The target is a Cd(II)/Pb(II)-responsive transcriptional regulator from Pseudomonadota.

Target sequence: MSKPLTIGVLARDSGVNLETIRFYERSGLLPAPQRSPSGYRHYQEQDVRRLRFIRRGRELGFSLEEIRSLLDLAAHPESPCESADQMVREHLDAIETRIRDLQNMRAELSKLAGCHSGHAEHCRLLEALDDRDCCH

Starting minibinder sequence: SELKEELKKIKNPEKIKNDAVEGNPTLKDIEEYLKKLGPEKRKKLLEEVLEFAEDFLEYYEKELKLPEVIKYQEELIKFYKEKLAQ

The two are predicted to dock like this:
């Protein structure tokens, strides 16, 4: 059927390091592998795909528990996706809020960058933090 | 053990460093996950991953001697020990 993989090959093909693979095994995000007669862990190609799924979910900002929920949902393809849809919507809302916060910070920094007082000490971020305007 | 043999095959120090920073769970991710576990499951998990982390540190110190990798590993071990003491 599938060709067995060692943990080293699994790490290489998935882009997830050995220590993290071991953490996922012990935490239950990756199923315990079968063992060879010599005691080596044997993994399958589906383990590579599962690790890539976990890695990509991490890259999108999902928590480990959210990824566990998505993995459980993926294992039952006829199940309703309402919980996954809600997780995506909540994540999008958080991203939009963060975008607005970053845009506000950029605008505040732009005001400070355009301020020319002639005295860096007096017209720096410290004056803004001390609640005094420096630009006249 | 099997893990130590696989570790000996790792010869690219930048890959080890990148894997430790990119694509791995952050300490924040691990902490949030630990908060959802019951006390016994949390303790058991922490004991197991601390053991692995210490084995990796021993290998890194003796075989690779890469200061930045060792520093990251020491921070991880400190984190696990702090959580285990809670």
């Amino acid at each position: 059927m599938s060709k067995p993989l060692t943990i080293g090959v699994l790490a290489r093909d998935s882009g997830v390091n050995l220590e993290t693979i071991r953490f996922y095994e012990r935490s239950g995000l990756l199923p315990a592998p079968q063992r060879s007669p010599s005691g080596y862990r044997h993994y399958q190609e589906q383990d590579v795909r599962r690790l890539r799924f976990i890695r990509r979910g991490r890259e999108l900002g999902f928590s480990l528990e959210e990824i566990r929920s998505l993995l459980d949902l993926a294992a039952h393809p006829e199940s309703p996706c309402e919980s996954a849809d809600q997780m995506v919507r909540e994540h999008l809302d958080a991203i939009e809020t963060r975008i607005r916060d970053l845009q506000n910070m950029r605008a505040e920094l732009s005001k400070l960058a355009g301020c020319h007082s002639g005295h860096a000490e007096h017209c720096r971020l410290l004056e803004a933090l001390d609640d005094r305007d420096c630009c006249h | 053990s099997e893990l130590k043999e696989e570790l000996k095959k790792i010869k690219n120090p930048e890959k080890i460093k990148n894997d430790a920073v990119e694509g791995n769970p952050t300490l924040k991710d691990i902490e949030e996950y630990l908060k959802k576990l019951g006390p016994e499951k949390r303790k058991k998990l922490l004991e197991e991953v601390l053991e692995f982390a210490e084995d990796f540190l021993e290998y890194y110190e003796k075989e690779l001697k890469l200061p930045e990798v060792i520093k990251y590993q020491e921070e991880l071990i400190k984190f696990y020990k702090e959580k285990l003491a809670q």

All structures and effects on binding described here were predicted by a model, not measured in a laboratory.

The first design made the change p.Val69Lys in the binder's helix 4, where valine had no steady contact with the target. It ranked higher than the start and became the parent, the running best on which further changes were made. Lysine found no steady partner either, so its own contacts did not explain the gain. Elsewhere, binder Glu6 gained a salt bridge to target Arg41 and binder Lys9 a hydrogen bond to target Tyr40, while binder Glu2 and Leu3 lost some packing.

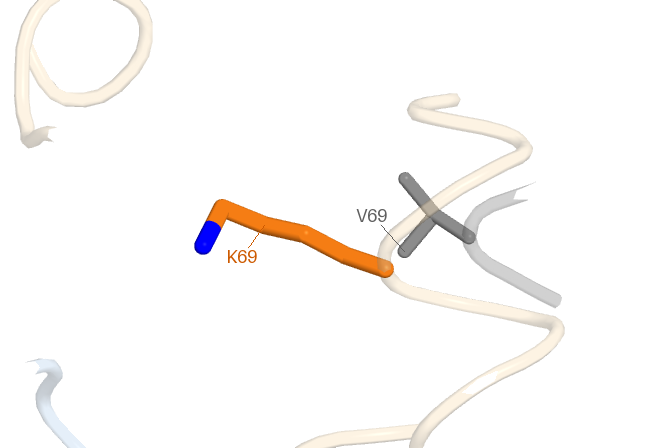
Close-up of p.Val69Lys, with the old side chain gray and the new one orange; target residues, otherwise blue, are too distant to appear. Here and below, any dashes link polar atoms that lie close in one sampled model; a bond that most other predictions lack is treated as absent in the text.

In p.Leu7Val + p.Leu45Phe, the helix 1 leucine had grazed target Leu18, and the helix 3 leucine had rested against target Arg26 and Ser27. The pair ranked far lower than the parent. The binder could not be placed reliably, and neither change could be blamed individually.

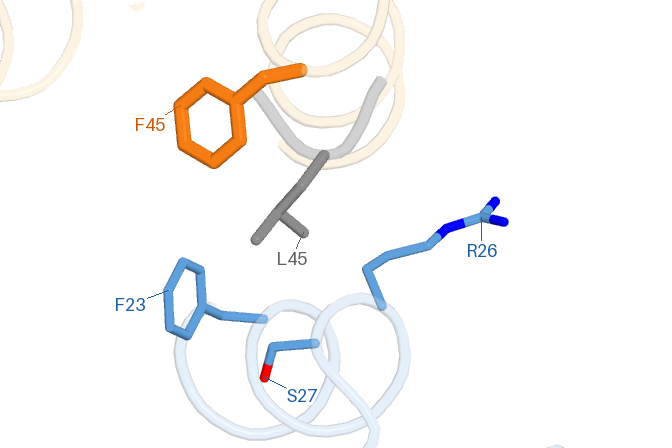
The p.Leu45Phe change beside target Phe23, Arg26 and Ser27.

The change p.Tyr60Arg replaced a helix 3 tyrosine that hydrogen-bonded to target Glu19. It was predicted to weaken binding greatly, and no dependable complex emerged. Although arginine complements glutamate in charge, this site may need the shape of the ring and the placement of its hydroxyl.

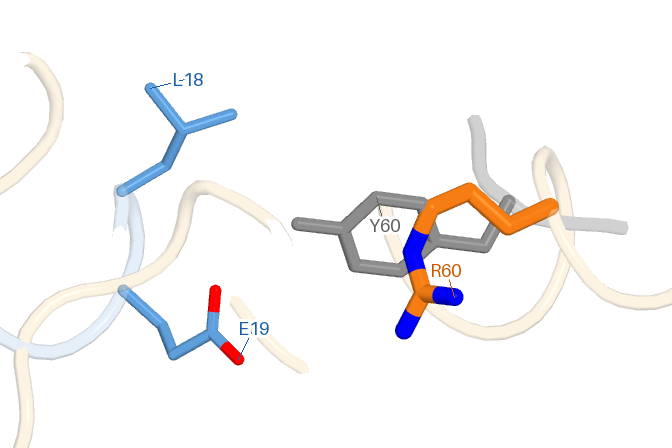
Overlay of p.Tyr60Arg on the parent's pose, with target Leu18 and Glu19.

In the loop before helix 2, p.Asn24Arg + p.Thr26Phe removed an asparagine hydrogen-bonded to target Asn17 and Thr20 and a threonine that just reached target Arg58. This was expected to hurt badly, and the binder's position became uncertain. Lost hydrogen bonds, added bulk or a positive charge near target Arg58 could each have contributed.

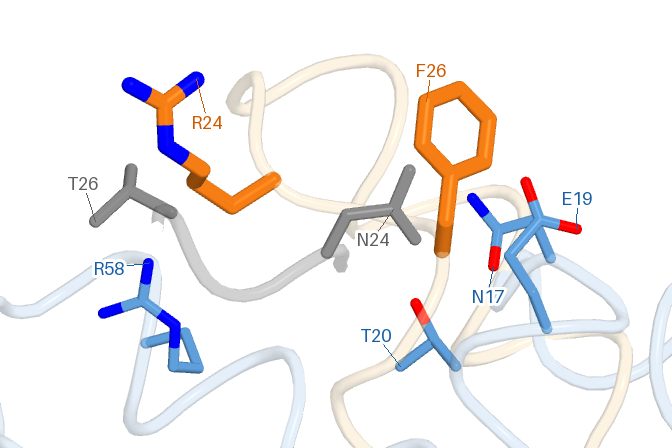
Overlay of p.Asn24Arg + p.Thr26Phe on the parent's pose, with target Asn17, Glu19, Thr20 and Arg58.

On helix 1, p.Glu6Gln + p.Lys9Met altered a glutamate salt-bridged to target Arg22 and Arg41 and a lysine that lay against target Tyr40 and hydrogen-bonded to it. The design ranked lower. Binder Gln6 made only a hydrogen bond to target Arg22, and the methionine had no lasting contact. These losses probably outweighed a hydrogen bond gained between binder Tyr33 and target Arg68.

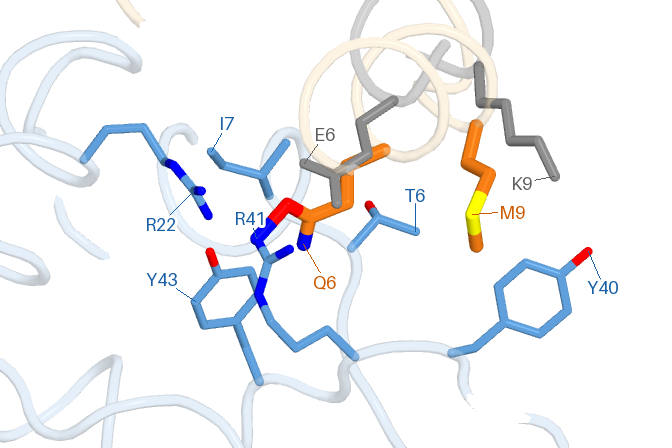
The p.Glu6Gln + p.Lys9Met changes with target residues including Arg22, Tyr40 and Arg41.

With p.Ile10Gln, a polar amide replaced a loop isoleucine nestled against target Gly8 and Leu18. Predicted binding weakened sharply, leaving no trustworthy arrangement to inspect. Glutamine was probably a poor match for this nonpolar patch, where it would shed water with little compensation.

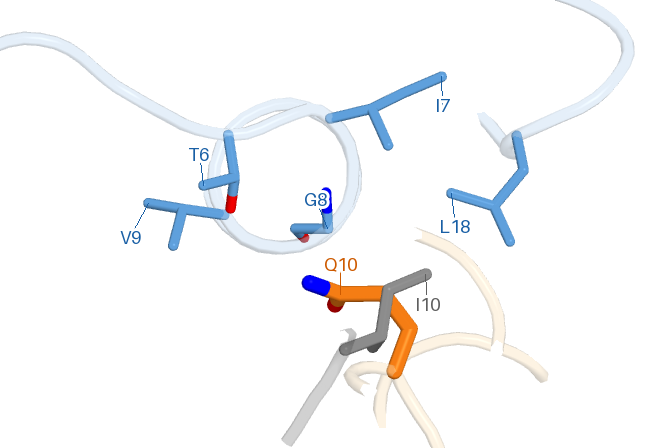
Overlay of p.Ile10Gln on the parent's pose, near target Ile7, Gly8 and Leu18.

The change p.Glu6Lys reversed the charge of the binder residue paired with target Arg22 and Arg41. It ranked far lower and gave no reliable complex. Repulsion from the arginines was the likely cause, consistent with the milder setback in the design carrying neutral glutamine here.

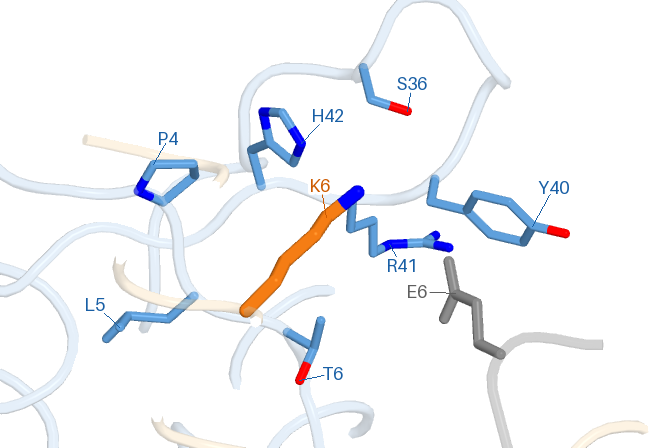
Overlay of p.Glu6Lys on the parent's pose, near target Thr6, Tyr40 and Arg41.

Next, p.Leu45Phe was made alone, at the leucine lying against target Arg26 and Ser27. It was predicted to strengthen binding greatly and was carried forward. Phenylalanine kept those contacts and also reached target Phe23, suggesting that the larger ring filled out an aromatic patch. The binder's loop gained hydrogen bonds to target Asn17, Glu19 and Arg58, although bonds elsewhere to target Tyr40 and Ser27 were lost. The result implicated p.Leu7Val in the earlier pair's poor showing.

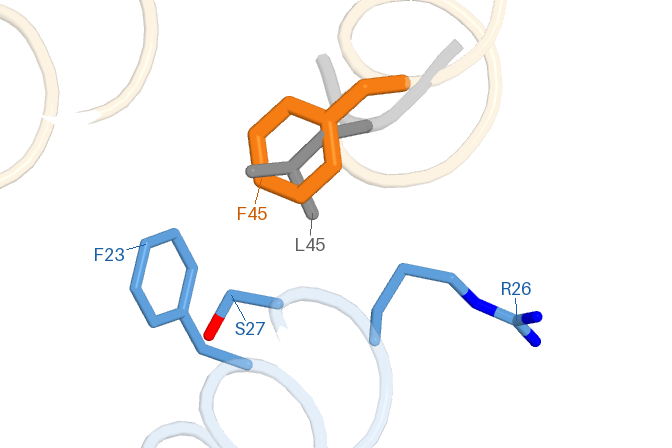
The p.Leu45Phe change alone, with target Phe23, Arg26 and Ser27.

On this parent, p.Leu3Glu + p.Leu7Phe replaced helix 1 leucines that respectively leaned on target Arg22 and brushed target Leu18. The combination was expected to hurt severely, and no clear binding mode remained. Binder position 7 may tolerate neither a smaller nor a larger residue, but it was never varied alone, and the glutamate could also have been responsible.

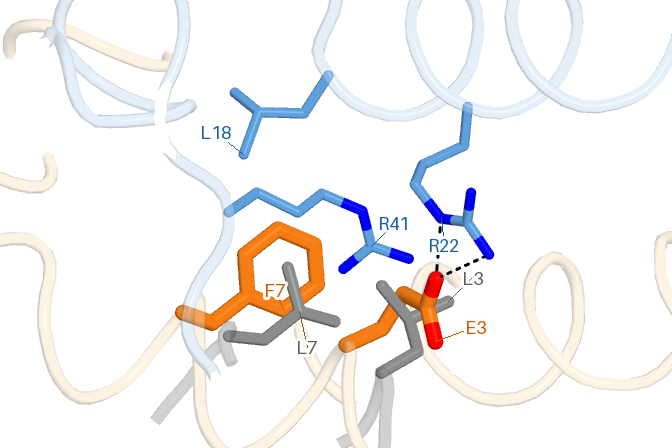
The p.Leu3Glu + p.Leu7Phe changes near target Leu18, Arg22 and Arg41.

In p.Ile16Phe + p.Lys69Asn, the loop isoleucine had touched target Leu18, while the lysine had by now acquired a hydrogen bond to target Asn17 and a salt bridge to target Glu19. The design ranked below the parent. Phenylalanine still met target Leu18, but asparagine scarcely reached the lysine's partners, so the lost length and charge offered the likelier explanation.

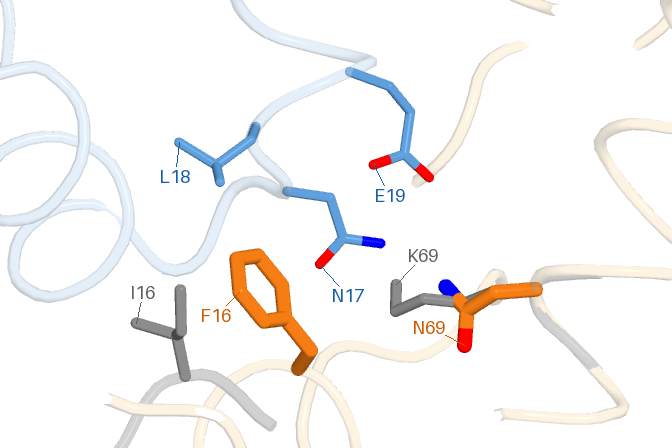
The p.Ile16Phe + p.Lys69Asn changes with target Asn17, Leu18 and Glu19, the parent overlaid on the new pose.

The design p.Leu3Thr + p.Phe52Asp exchanged a helix 1 leucine lying against target Arg22 and a helix 3 phenylalanine lying against target Arg22 and Arg26. It was expected to help and became the parent. Threonine hydrogen-bonded to target Arg22. Aspartate stayed against that arginine and formed a salt bridge to target Arg26, as binder Glu48 lost its own. Polar partners probably suited these arginines better than hydrophobic ones, though the credit could not be divided.

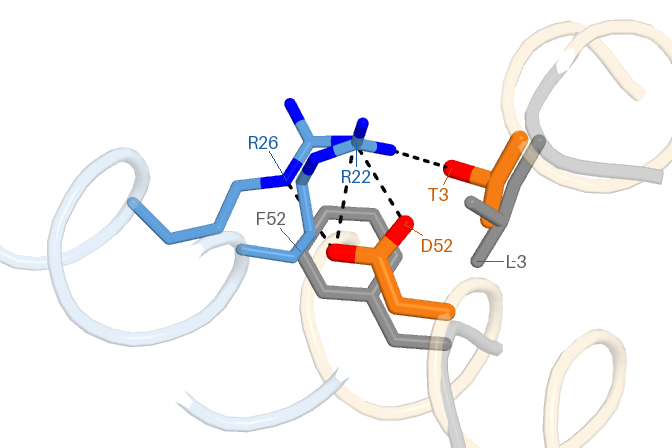
The p.Leu3Thr + p.Phe52Asp changes beside target Arg22 and Arg26.

With p.Glu2Tyr + p.Tyr60Lys, the binder gave up a helix 1 glutamate salt-bridged to target Arg35 and Arg41, and the tyrosine that rested on and hydrogen-bonded to target Glu19. Binding was predicted to weaken substantially. Binder Tyr2 lay against target Ile7, Arg22 and Arg41, and the lysine formed a salt bridge with target Glu19. However, the binder shifted, and its Thr3 and Glu6 lost their polar bonds to target Arg22. The new contacts apparently could not offset that disruption.

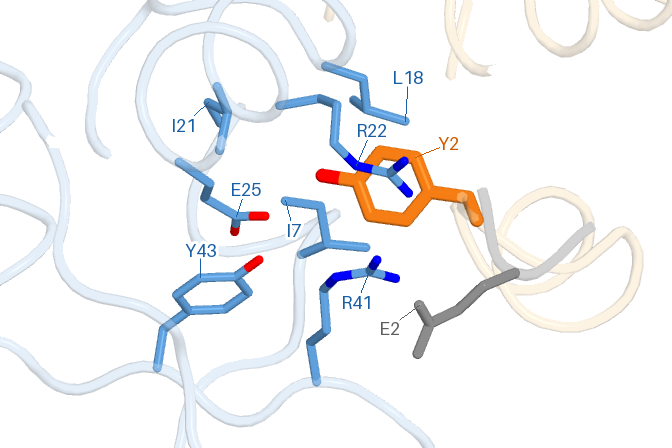
The p.Glu2Tyr change near target Ile7, Arg22 and Arg41, the parent overlaid on the new pose.

The change p.Tyr60Arg was then made on the updated parent, again removing the ring and hydroxyl that met target Glu19. It ranked far lower, with no credible placement. Every design with a positive residue here had fared poorly, suggesting that charge was no substitute for tyrosine's fit.

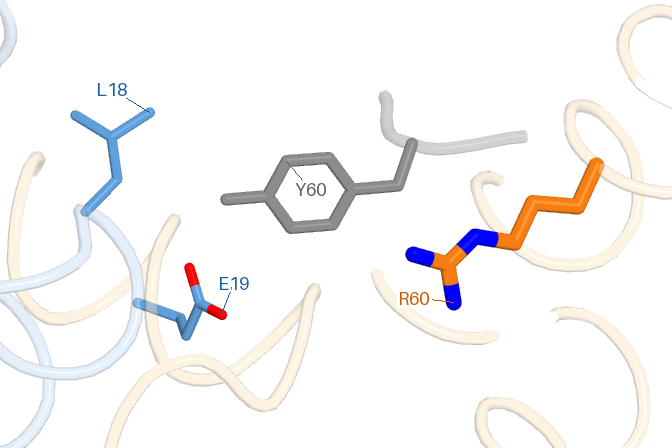
Overlay of p.Tyr60Arg on the updated parent's pose, with target Leu18 and Glu19.

In helix 3, p.Phe45Leu + p.Val49Leu altered the ring touching target Phe23, Arg26 and Ser27 and the valine touching target Arg26. The ranking was essentially unchanged, and the parent was retained. Binder Leu45 contacted only target Arg26, but binder Leu49 reached both that arginine and target Phe23. Extra bulk one turn along the helix plausibly made up for the missing ring.

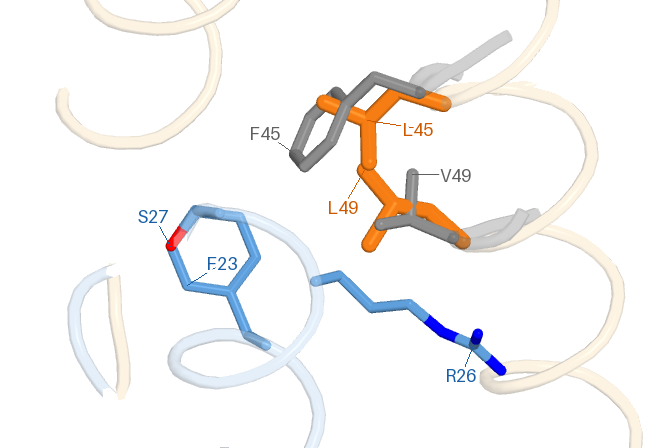
The p.Phe45Leu + p.Val49Leu changes beside target Phe23, Arg26 and Ser27.

The design p.Phe45Leu + p.Phe56Asn removed that same ring along with another in helix 3, which covered target Leu18, Glu19 and Arg22. It was expected to hurt greatly, and the complex could not be modelled with confidence. Too much nonpolar surface was probably lost, though the share owed to each change was unknown.

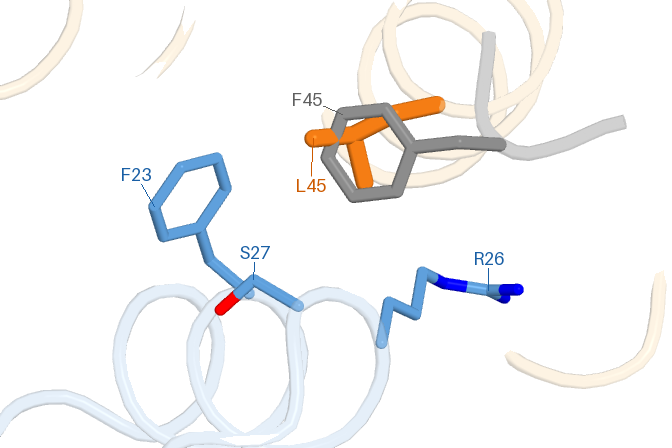
The p.Phe45Leu change with target Phe23, Arg26 and Ser27.

The loop change p.Val21Thr replaced a valine that only skimmed target Asn17. Predicted binding stayed about level, and the change was not kept. Threonine, similar in size, made the same marginal contact, so its hydroxyl seemed to add little.

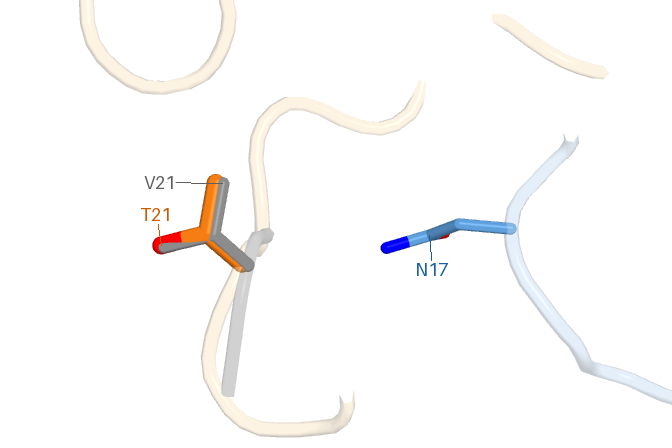
The p.Val21Thr change near target Asn17.

In the same loop, p.Pro25Glu replaced a proline seated against target Thr20, Phe23 and Leu64. This design ranked lower. Glutamate gained a hydrogen bond to target Tyr24 and a salt bridge to target Arg58, but binder Gly23 lost its backbone bond to that arginine, and binder Asn24 let go of target Glu19. Proline's rigidity had probably held its neighbours in position.

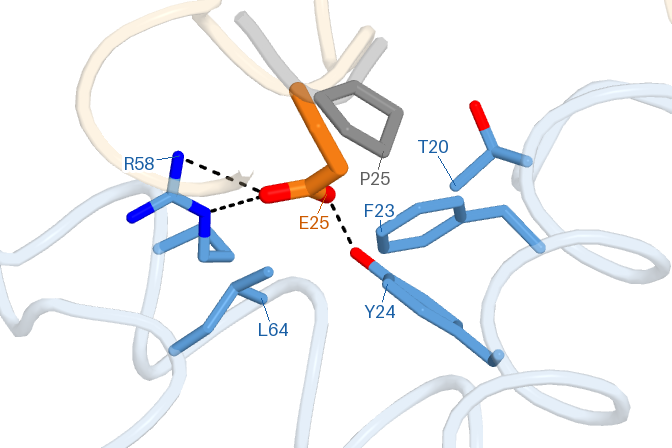
The p.Pro25Glu change among target Thr20, Phe23, Tyr24, Arg58 and Leu64.

The change p.Asp52Asn neutralized the aspartate that lay against target Arg22 and formed a salt bridge with target Arg26. It was predicted to weaken binding. Asparagine hardly reached either arginine, and binder Glu48 lost its packing against target Arg26. Since the two side chains are nearly the same size, the negative charge was probably what mattered.

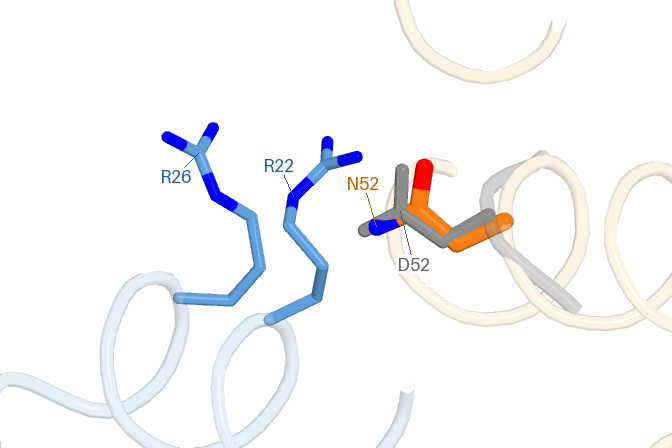
The p.Asp52Asn change beside target Arg22 and Arg26.

The best design overall carried p.Leu3Thr + p.Leu45Phe + p.Phe52Asp + p.Val69Lys. It ranked far higher than the start, and its interface was predicted with confidence.

Final sequence: SETKEELKKIKNPEKIKNDAVEGNPTLKDIEEYLKKLGPEKRKKFLEEVLEDAEDFLEYYEKELKLPEKIKYQEELIKFYKEKLAQ

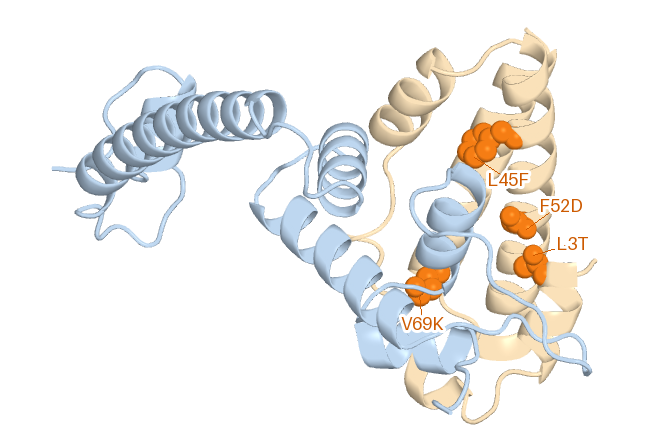
The final complex, with the target pale blue, the binder pale orange and side chains differing from the start as orange spheres.

The predictions favored acidic and polar partners for the target's arginines: binder Glu2 for target Arg35 and Arg41, binder Glu6 for target Arg22 and Arg41, binder Thr3 for target Arg22, and binder Asp52 for target Arg26. They favored hydrophobic cover for target Leu18, supplied by binder Ile10, Ile16 and Phe56, and for target Phe23, supplied by binder Phe45 or about equally by leucines at both 45 and 49. Around target Asn17 and Glu19, the preferred binder residues were Asn24, Tyr60 and Lys69, with Pro25 probably shaping the loop.

The predictions disfavored a positive charge at binder position 6 or 60, a polar residue at 10, and loss of the charge at 52. Changes at binder positions 2, 7, 24 and 56 also appeared risky, though they were seen only in pairs. A new salt bridge was not enough to lift a design when existing contacts were lost around it.